Antibody mutations against a Weaselvirus minor tail protein

A phenylalanine sits on a short loop of the target, a minor tail protein from Weaselvirus, with a glycine beside it and proline-bearing strands nearby. Charged residues surround this nonpolar patch. The binder is an antibody Fv, and numbering runs sequentially along each chain shown, not by an antibody scheme. Structures and outcomes alike are computed, so every effect on binding is a prediction.

Target: MRNEPFIGERFPVSEFTQSDIGAYIRFPWKSKEGQLHLIVTGELRQISYNSSEVHLNLVGISHEYGDLEEFTFPSGFEVEIVDPKEPGLI

Starting design: VH: QVQLQESGPGLVKPSETLSLTCTVSGGSISDRNVQWGWIRQPPGKGLEWIGSIYVDVVDFYNPSLKSRVTISVDTSKNQFSLKMNSMTAADTAVYYCARLSFAKGPSRREGYGHYFDYWGQGTLVTVSS VL: QSALTQPPSVSGAPGQRVAISCTGSSANIGRYSAVHWYQQLPRTAPKLLIYGNSKRASGVPDRFSGSQSGTSASLVITGLQPEDEADYFCQSYDSSSYSEVFGTGTKVTVL

The predicted pose of the binder on its target:
Amino acid sequence: MRNEPFIGERFPVSEFTQSDIGAYIRFPWKSKEGQLHLIVTGELRQISYNSSEVHLNLVGISHEYGDLEEFTFPSGFEVEIVDPKEPGLI
Amino acid sequence: QVQLQESGPGLVKPSETLSLTCTVSGGSISDRNVQWGWIRQPPGKGLEWIGSIYVDVVDFYNPSLKSRVTISVDTSKNQFSLKMNSMTAADTAVYYCARLSFAKGPSRREGYGHYFDYWGQGTLVTVSS
Amino acid sequence: QSALTQPPSVSGAPGQRVAISCTGSSANIGRYSAVHWYQQLPRTAPKLLIYGNSKRASGVPDRFSGSQSGTSASLVITGLQPEDEADYFCQSYDSSSYSEVFGTGTKVTVL
């Protein structure tokens, strides 16, 4: 039986595949220099790898045609899978 | 290979701030695929994760301690540190620094997680007036 | 407060088999996290034994084995030796508390 994404699941970025494009994810992040603590939520549009890192390109949940924003992760980093209809998400 | 060693005071007064440093040797603290963390163990009791950090990415904290804990990194010295505010007698414990690595399971959604593969020797911190 | 429960102690004679259980929930054992195991000799730091449910860390004898089923895990020591007398802890990630969690610990006594 195929394992489907589960809302609320913590998922390692290194395990995303093409079938996961369109998933909505949420993760904590620190701004450069550590001054701001962020919670990032977005729709997964591209996945790529170099050497030991995973690059995810996201758009805002309500911005179907917005510019992609790239986040670079360690391969063991885990993100939350979220429901785009979750109250308060937007 | 990778070795970790804690340093800092063994005695802290109530309400004061604990400051510990972990020196990493035999490897780089800037390794992007590991986390660096702190665990404590009250005398005769079990282990409690305090927090961990992916350098220059994000830090994670035990929610019960988050309001008074900060982990920081000094890459030029290959060190990371723990600060814990408002210490009480309940915080008396052996404090360990450790490295966390990621385990892949047999399938994409099974058997993955982070584990502590290298530990420092531990340092006893007593909170006493 | 640990989300992973272990028996406080187990004992066996040299050469015997002992098993240590680690009981959790769907939030912290199985689909969302592997279980890892540590040995802590008296007055020393914990040492990794088993990771990813069943993989032995470097240098760990094959008489140590781990398994996971449902929301529980087990560490088995066969051919029990006097030097195996120690505290043993399981560990996993608990998705409900967003925390790495350790089991309550088990003292193994060699008779």

Each step mutates the best design so far, called the reference, and is compared with it.

Step 1. Heavy-chain p.Tyr54Gln with p.Arg108Tyr underperforms the reference in silico by a wide margin. In the reference, Tyr54 in CDR-H2 lies against target Pro74 and Phe77 and hydrogen-bonds to the Gly76 backbone. Arg108 in CDR-H3 meets target Phe11 and Glu15 and forms a salt bridge with Asp20. The variant has no reliable pose. Losing either the ring or the charge could be responsible.

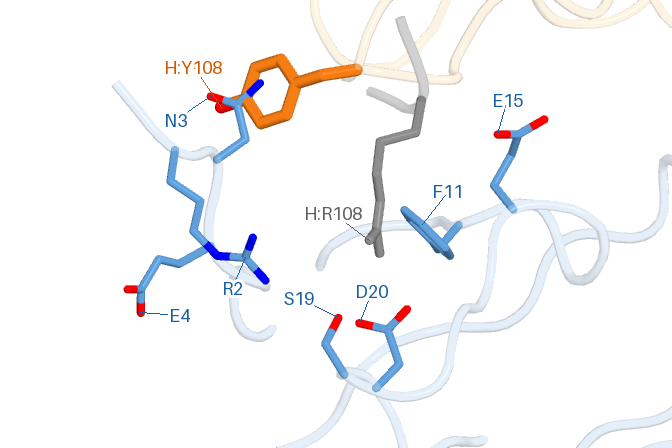
Heavy-chain p.Arg108Tyr, laid onto the earlier pose near target Phe11, Glu15 and Asp20, with the old side chain gray, the new one orange and target residues blue. The close-ups each come from a single predicted structure, whose polar contacts are dashed; the text goes by what most predictions agree on, which may be fewer bonds.

Step 2. Heavy-chain p.Arg32Ser, p.Val57Ile and p.His114Tyr, with light-chain p.Ala57Pro, also underperform badly in silico. Serine cannot keep the salt bridge from heavy-chain Arg32 to target Glu53. Heavy-chain Val57 normally rests on target Trp29, Pro74 and Phe77, and His114 reaches target Gly76 and Glu78, while light-chain Ala57 has no stable contact. No dependable complex emerges, and the four effects cannot be separated.

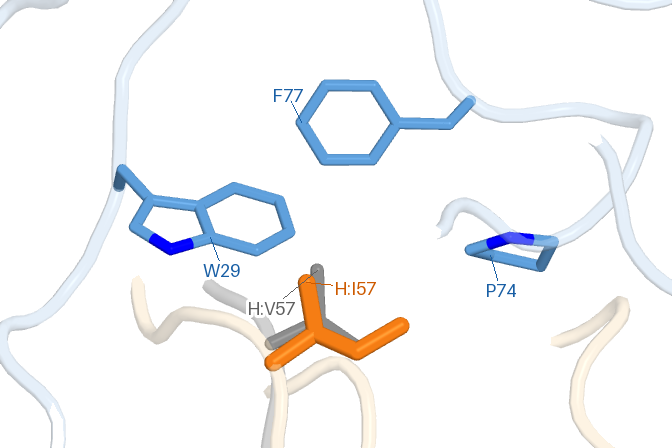
Heavy-chain p.Val57Ile beside target Trp29, Pro74 and Phe77.

Step 3. With heavy-chain p.Asn33Asp and p.His114Tyr, the design falls far short of the reference in silico. Asn33 in CDR-H1 hydrogen-bonds to target Ser75, and aspartate replaces its amide with a negative charge on an already acidic surface. That might hurt, but the placement is too uncertain to tell, and the tyrosine is equally suspect.

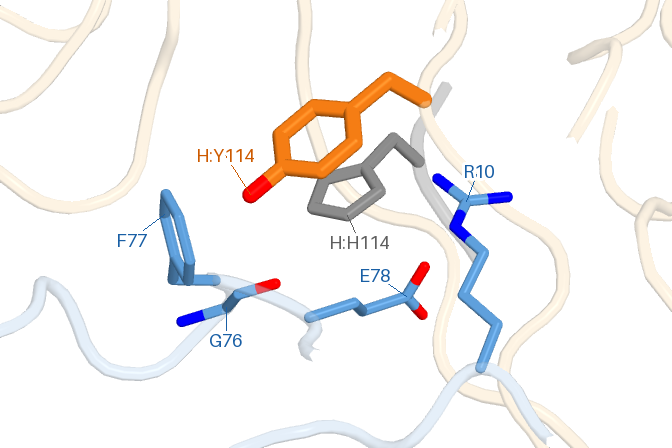
Heavy-chain p.His114Tyr near target Arg10, Gly76, Phe77 and Glu78.

Step 4. Heavy-chain p.Arg108His plus light-chain p.Tyr-for-arginine at position 31, written p.Arg31Tyr, underperforms heavily in silico. Histidine is shorter than arginine and mostly neutral, so it is unlikely to keep the pairing with target Asp20. Light-chain Arg31 in CDR-L1 only grazes target Phe6 and Glu9. Removing positive charge near acidic residues may contribute, though there is no trustworthy pose to check.

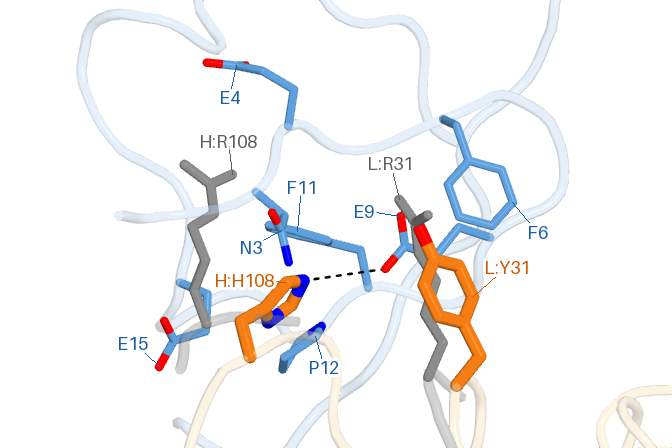
Heavy-chain p.Arg108His and light-chain p.Arg31Tyr near target Phe6, Glu9, Phe11 and Glu15.

Step 5. Heavy-chain p.His114Tyr alone underperforms sharply in silico. His114 in CDR-H3 hydrogen-bonds to the backbone of target Gly76 and leans on Glu78, whereas the tyrosine variant finds no settled placement. The longer side chain presumably fits poorly among its present neighbors. This mutation could by itself account for steps 2 and 3.

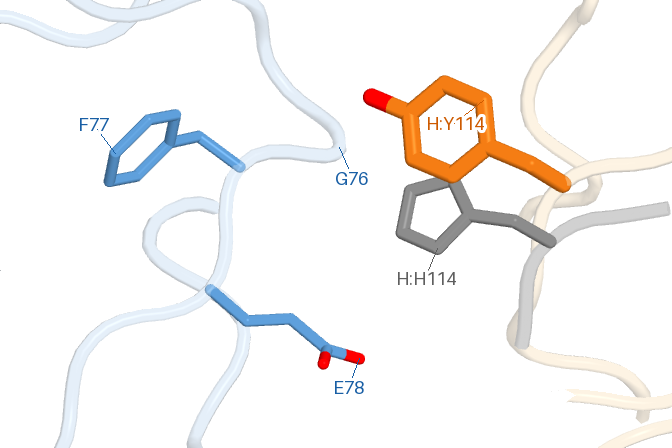
Heavy-chain p.His114Tyr beside target Gly76, Phe77 and Glu78.

Step 6. Heavy-chain p.Val58Ile and p.Arg108Pro together match the reference in silico. Ile58 keeps the valine's contacts with target Pro28 and Phe77 and extends to Trp29 and Lys30. Pro108 gives up target Phe11, Glu15 and Asp20 and touches Met1. Heavy-chain Asn33 and light-chain Tyr32 and Tyr98 also gain contacts, which may compensate. The Arg108 salt bridge is thus dispensable in this combination, and its loss may not explain steps 1 and 4.

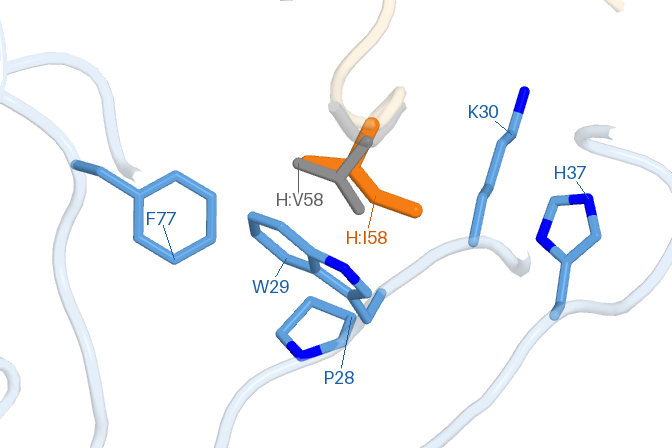
Heavy-chain p.Val58Ile near target Pro28, Trp29, Lys30 and Phe77.

Step 7. Heavy-chain p.Arg32Lys with p.Ile53Glu makes no real difference in silico. Lysine preserves the salt bridge to target Glu53, suggesting that either basic side chain can serve. Heavy-chain Glu53 forms a new salt bridge with target Lys30, which the isoleucine only brushed. It brings no net gain, perhaps because exposed charges are already well satisfied by water.

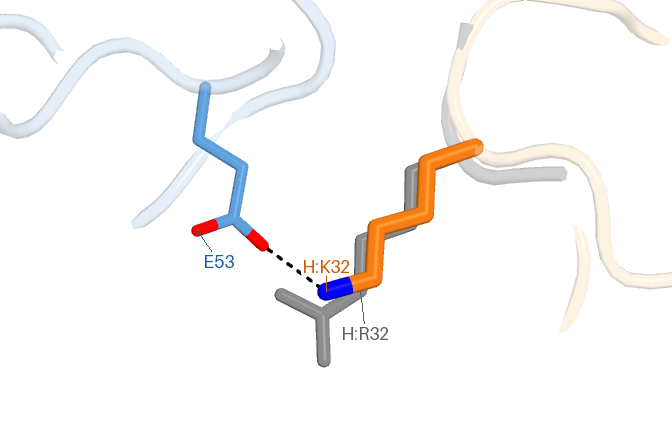
Heavy-chain p.Arg32Lys beside target Glu53.

Step 8. Heavy-chain p.Val58Ala outperforms the reference in silico and is carried forward. Alanine touches the same target residues as valine, Pro28 and Phe77, so the contacts do not explain the gain. A methyl group may let CDR-H2 settle more comfortably against these rings, although step 6 shows that a larger residue can be accommodated.

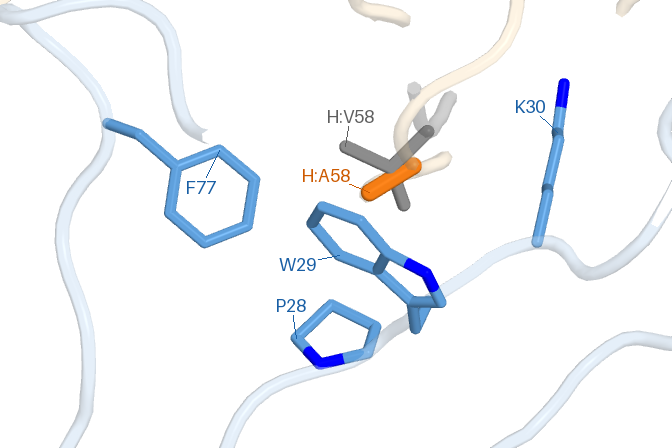
Heavy-chain p.Val58Ala near target Pro28, Trp29, Lys30 and Phe77.

Step 9. Heavy-chain p.His114Tyr, now on the Ala58 background, underperforms by a large margin in silico. The histidine's hold on target Gly76 and Glu78 again gives way to an unresolved pose. Trimming CDR-H2 evidently does not relieve the difficulty in CDR-H3.

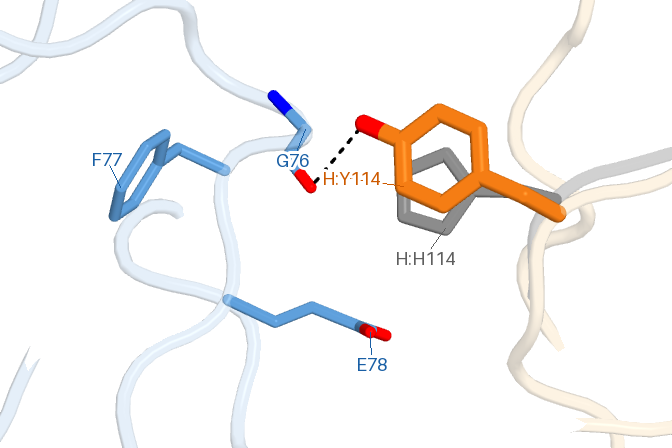
Heavy-chain p.His114Tyr with target Gly76, Phe77 and Glu78.

Step 10. Light-chain p.Tyr32Ile comes out level with the reference in silico. The tyrosine in CDR-L1 rests against target Glu9, while isoleucine only skims Glu9 and Arg10. The ring appears to contribute little in this setting.

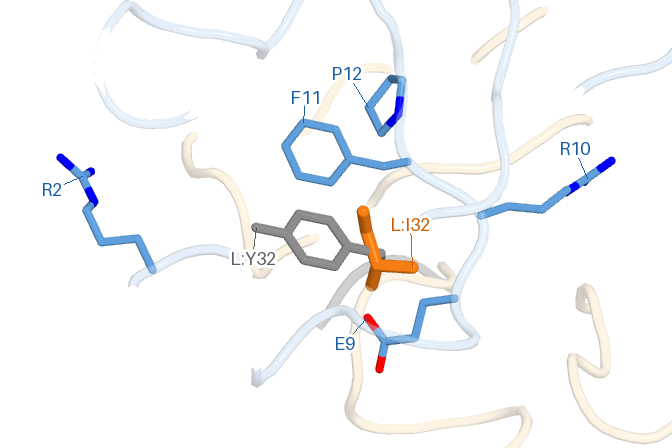
Light-chain p.Tyr32Ile near target Glu9, Arg10, Phe11 and Pro12.

Step 11. Heavy-chain p.Val57Ile with light-chain p.Arg31Lys neither outperforms nor underperforms in silico. Ile57 keeps the valine's contacts with target Trp29, Pro74 and Phe77 and its backbone-to-backbone hydrogen bond with Lys30. Light-chain Arg31 lies close to the like charge of target Arg2 and bonds to the Glu4 backbone. Lysine trades these for a backbone hydrogen bond with target Asn3, and heavy-chain Arg108 now touches target Arg2. Both mutations conserve the chemistry, which fits the flat result.

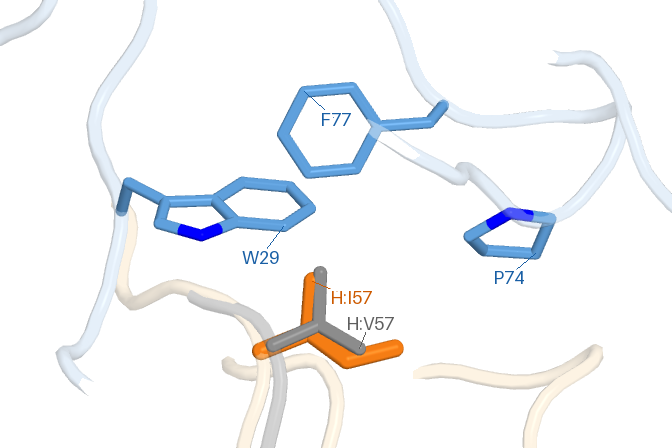
Heavy-chain p.Val57Ile among target Trp29, Pro74 and Phe77.

Step 12. Heavy-chain p.Ala58Gly and p.Phe102Asn underperform severely in silico. Glycine removes the methyl that meets target Pro28 and Phe77 and makes the backbone more flexible. Asparagine removes the CDR-H3 ring that covers target Pro12 and Gly76. Either loss could explain why the model cannot place this antibody with confidence.

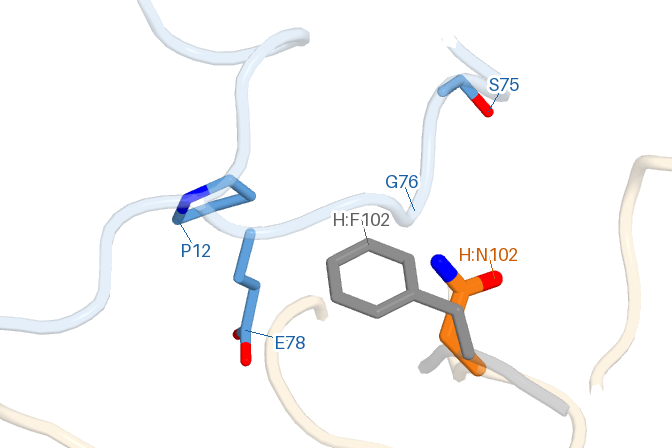
Heavy-chain p.Phe102Asn, laid onto the earlier pose near target Pro12, Ser75, Gly76 and Glu78.

Step 13. Combining heavy-chain p.Val57Ile, p.Ala58Thr and p.Phe102Val with light-chain p.Tyr93Leu gives a design that greatly underperforms in silico. Ile57 keeps its contacts and Thr58 adds target Trp29, but Val102 retains only target Gly76 and loses Pro12. Light-chain Leu93 gives up the tyrosine's packing and hydrogen bond with target Arg10 and just reaches Glu78. Heavy-chain Tyr54 also loses its bond to the target Gly76 backbone. These scattered losses probably outweigh a new contact between heavy-chain Arg109 and target Glu9.

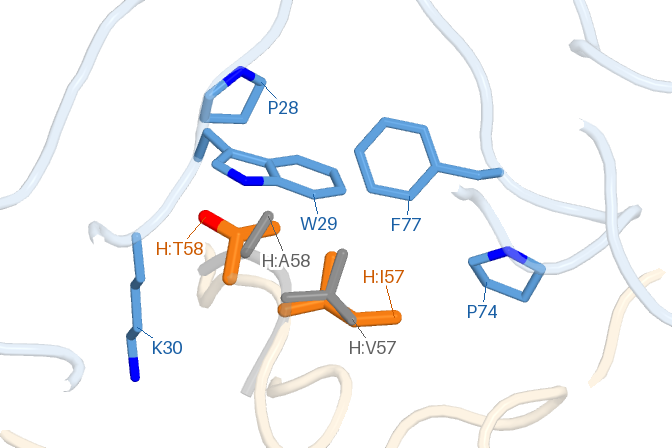
Heavy-chain p.Val57Ile and p.Ala58Thr near target Pro28, Trp29, Pro74 and Phe77.

Step 14. Light-chain p.Tyr32Trp with p.Tyr98Glu leaves performance in silico about unchanged. The larger Trp32 ring spreads from target Glu9 to Phe6 and Gly8. In CDR-L3, Glu98 loses the tyrosine's faint contact with target Arg10 and Glu80. The effects may cancel, or both may be minor.

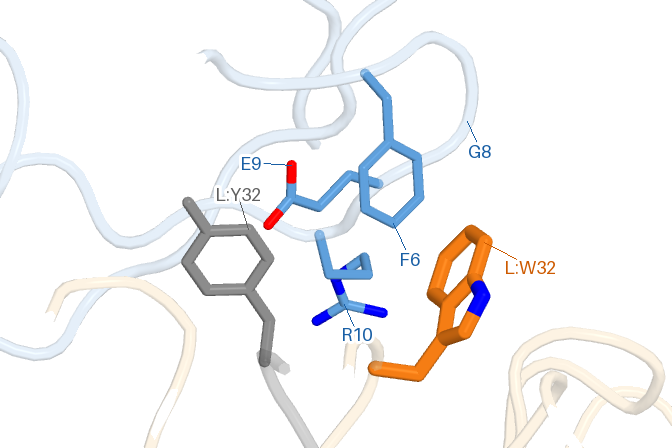
Light-chain p.Tyr32Trp, with the old binder laid onto the new pose, near target Phe6, Gly8, Glu9 and Arg10.

Step 15. Heavy-chain p.Ala58Phe and p.Phe102Val, with light-chain p.Arg31Lys and p.Tyr98Phe, underperform markedly in silico. No credible pose is found. Phe58 may crowd target Pro28 and Phe77, and Val102 again removes the ring over target Pro12 and Gly76. The light-chain mutations are conservative and seem less likely causes, though none is isolated.

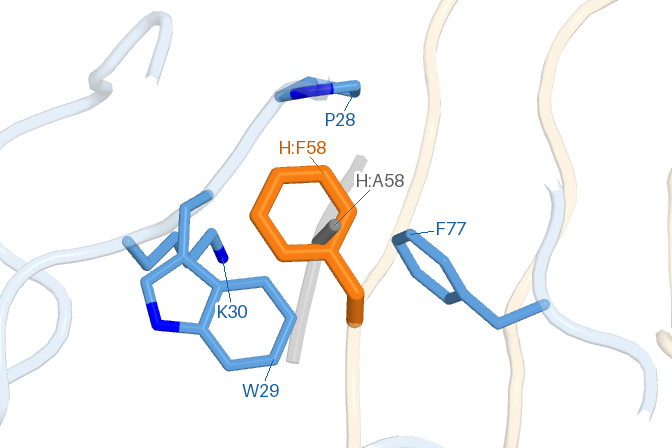
Heavy-chain p.Ala58Phe near target Pro28, Trp29, Lys30 and Phe77.

Step 16. Heavy-chain p.Val57Tyr with p.Phe60Asn underperforms the reference substantially in silico. Tyr57 still meets target Trp29, Pro74 and Phe77, but a hydrogen bond to the Thr72 backbone replaces the main-chain pairing with Lys30. Asn60 abandons target Pro28 and Phe77 and scarcely reaches Arg10. Heavy-chain Asp59 loses its salt bridge to target Lys30, while Phe102 picks up target Ser75. CDR-H2 seems to have slipped from its seat, through added bulk, lost packing or both.

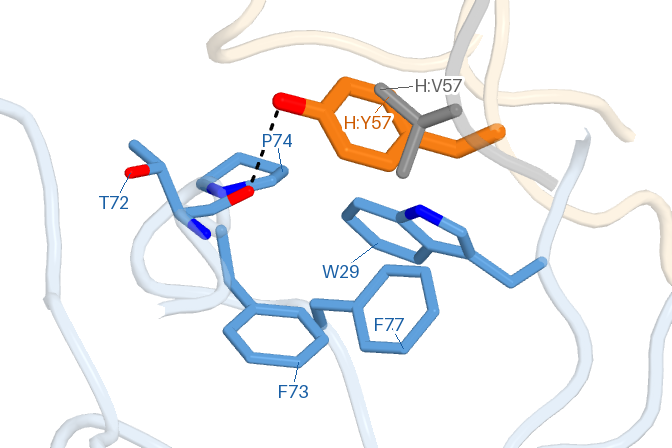
Heavy-chain p.Val57Tyr near target Trp29, Thr72, Pro74 and Phe77.

Step 17. Heavy-chain p.Val57Ile, p.Phe102His, p.Tyr112His and p.His114Tyr together outperform the reference in silico, and all four are kept. Ile57 preserves the valine's contacts, and His112 stays on target Pro12. His102 leaves target Pro12, remains against Gly76, and both touches and hydrogen-bonds to Glu78. Tyr114 lies against target Arg10 and Glu78 and bonds to the backbones of Gly76 and Glu78, while heavy-chain Gly113 adds a backbone hydrogen bond with target Glu78. The smaller rings at 102 and 112 plausibly make room for a tyrosine that was harmful alone, but the credit belongs to the set.

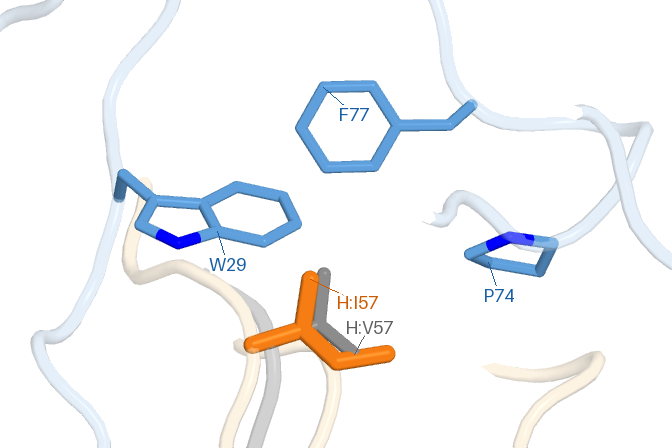
Heavy-chain p.Val57Ile against target Trp29, Pro74 and Phe77.

Step 18. Light-chain p.Arg31Lys with p.Tyr32Ile outperforms the reference in silico and replaces it. Arg31 has no lasting contact in this background, whereas Lys31 forms a salt bridge with target Glu9. Ile32 gives up the tyrosine's packing and backbone hydrogen bond at target Pro5, keeps Phe6 and Glu9, and gains Phe11, a suitably nonpolar partner. Heavy-chain His112 now reaches target Glu15, and light-chain Tyr98 meets target Glu80. Neither mutation brought a gain in steps 10 and 11, so the benefit may depend on their pairing or on the remodeled CDR-H3.

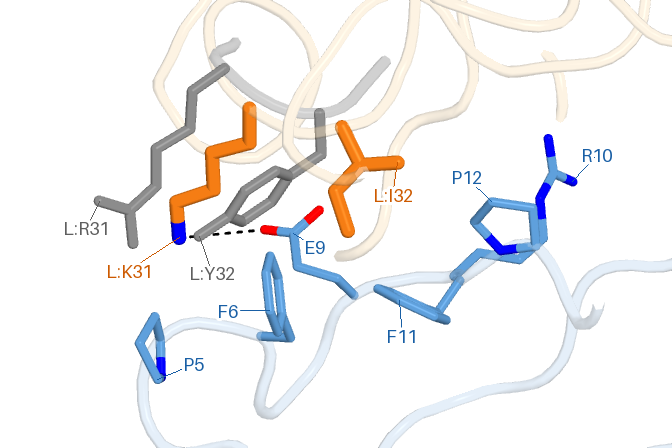
Light-chain p.Arg31Lys and p.Tyr32Ile near target Phe6, Glu9, Arg10 and Phe11.

The best design is that of step 18, which far outperforms the start in silico and has a confidently predicted interface. It carries heavy-chain Ile57, Ala58, His102, His112 and Tyr114, and light-chain Lys31 and Ile32.

Final design: VH: QVQLQESGPGLVKPSETLSLTCTVSGGSISDRNVQWGWIRQPPGKGLEWIGSIYVDIADFYNPSLKSRVTISVDTSKNQFSLKMNSMTAADTAVYYCARLSHAKGPSRREGHGYYFDYWGQGTLVTVSS VL: QSALTQPPSVSGAPGQRVAISCTGSSANIGKISAVHWYQQLPRTAPKLLIYGNSKRASGVPDRFSGSQSGTSASLVITGLQPEDEADYFCQSYDSSSYSEVFGTGTKVTVL

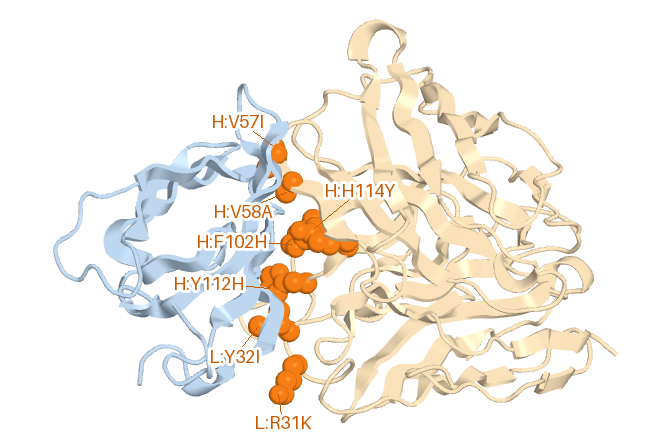
The whole final complex, with the target pale blue, the binder pale orange and side chains that differ from the start as orange spheres.

The predictions favor nonpolar cover for target Phe77 and the neighboring Pro28, Trp29 and Pro74. CDR-H2 supplies it through rings at heavy-chain 54 and 60, valine or isoleucine at 57 with its backbone paired to target Lys30, and alanine at 58. Target Gly76 and Glu78 favor hydrogen-bonding rings, best supplied here by heavy-chain His102 and Tyr114 alongside His112. Light-chain Lys31 and Ile32 suit the mixed acidic and aromatic edge at target Phe6, Glu9 and Phe11, and light-chain Tyr93 covers target Arg10.

Around the rim, the final model pairs heavy-chain Arg32, Asp59, Lys104 and Arg108 with target Glu53, Lys30, Glu15 and Asp20 respectively, and light-chain Glu100 with target Arg10. An extra salt bridge does not guarantee better predicted binding, however. The clearest thing to avoid is heavy-chain Tyr114 while Phe102 and Tyr112 remain. On weaker evidence, from combined mutations only, the predictions also disfavor removing the rings at heavy-chain 54, 60 or 102 or light-chain 93, putting tyrosine at heavy-chain 57, and putting glycine, threonine or phenylalanine at heavy-chain 58.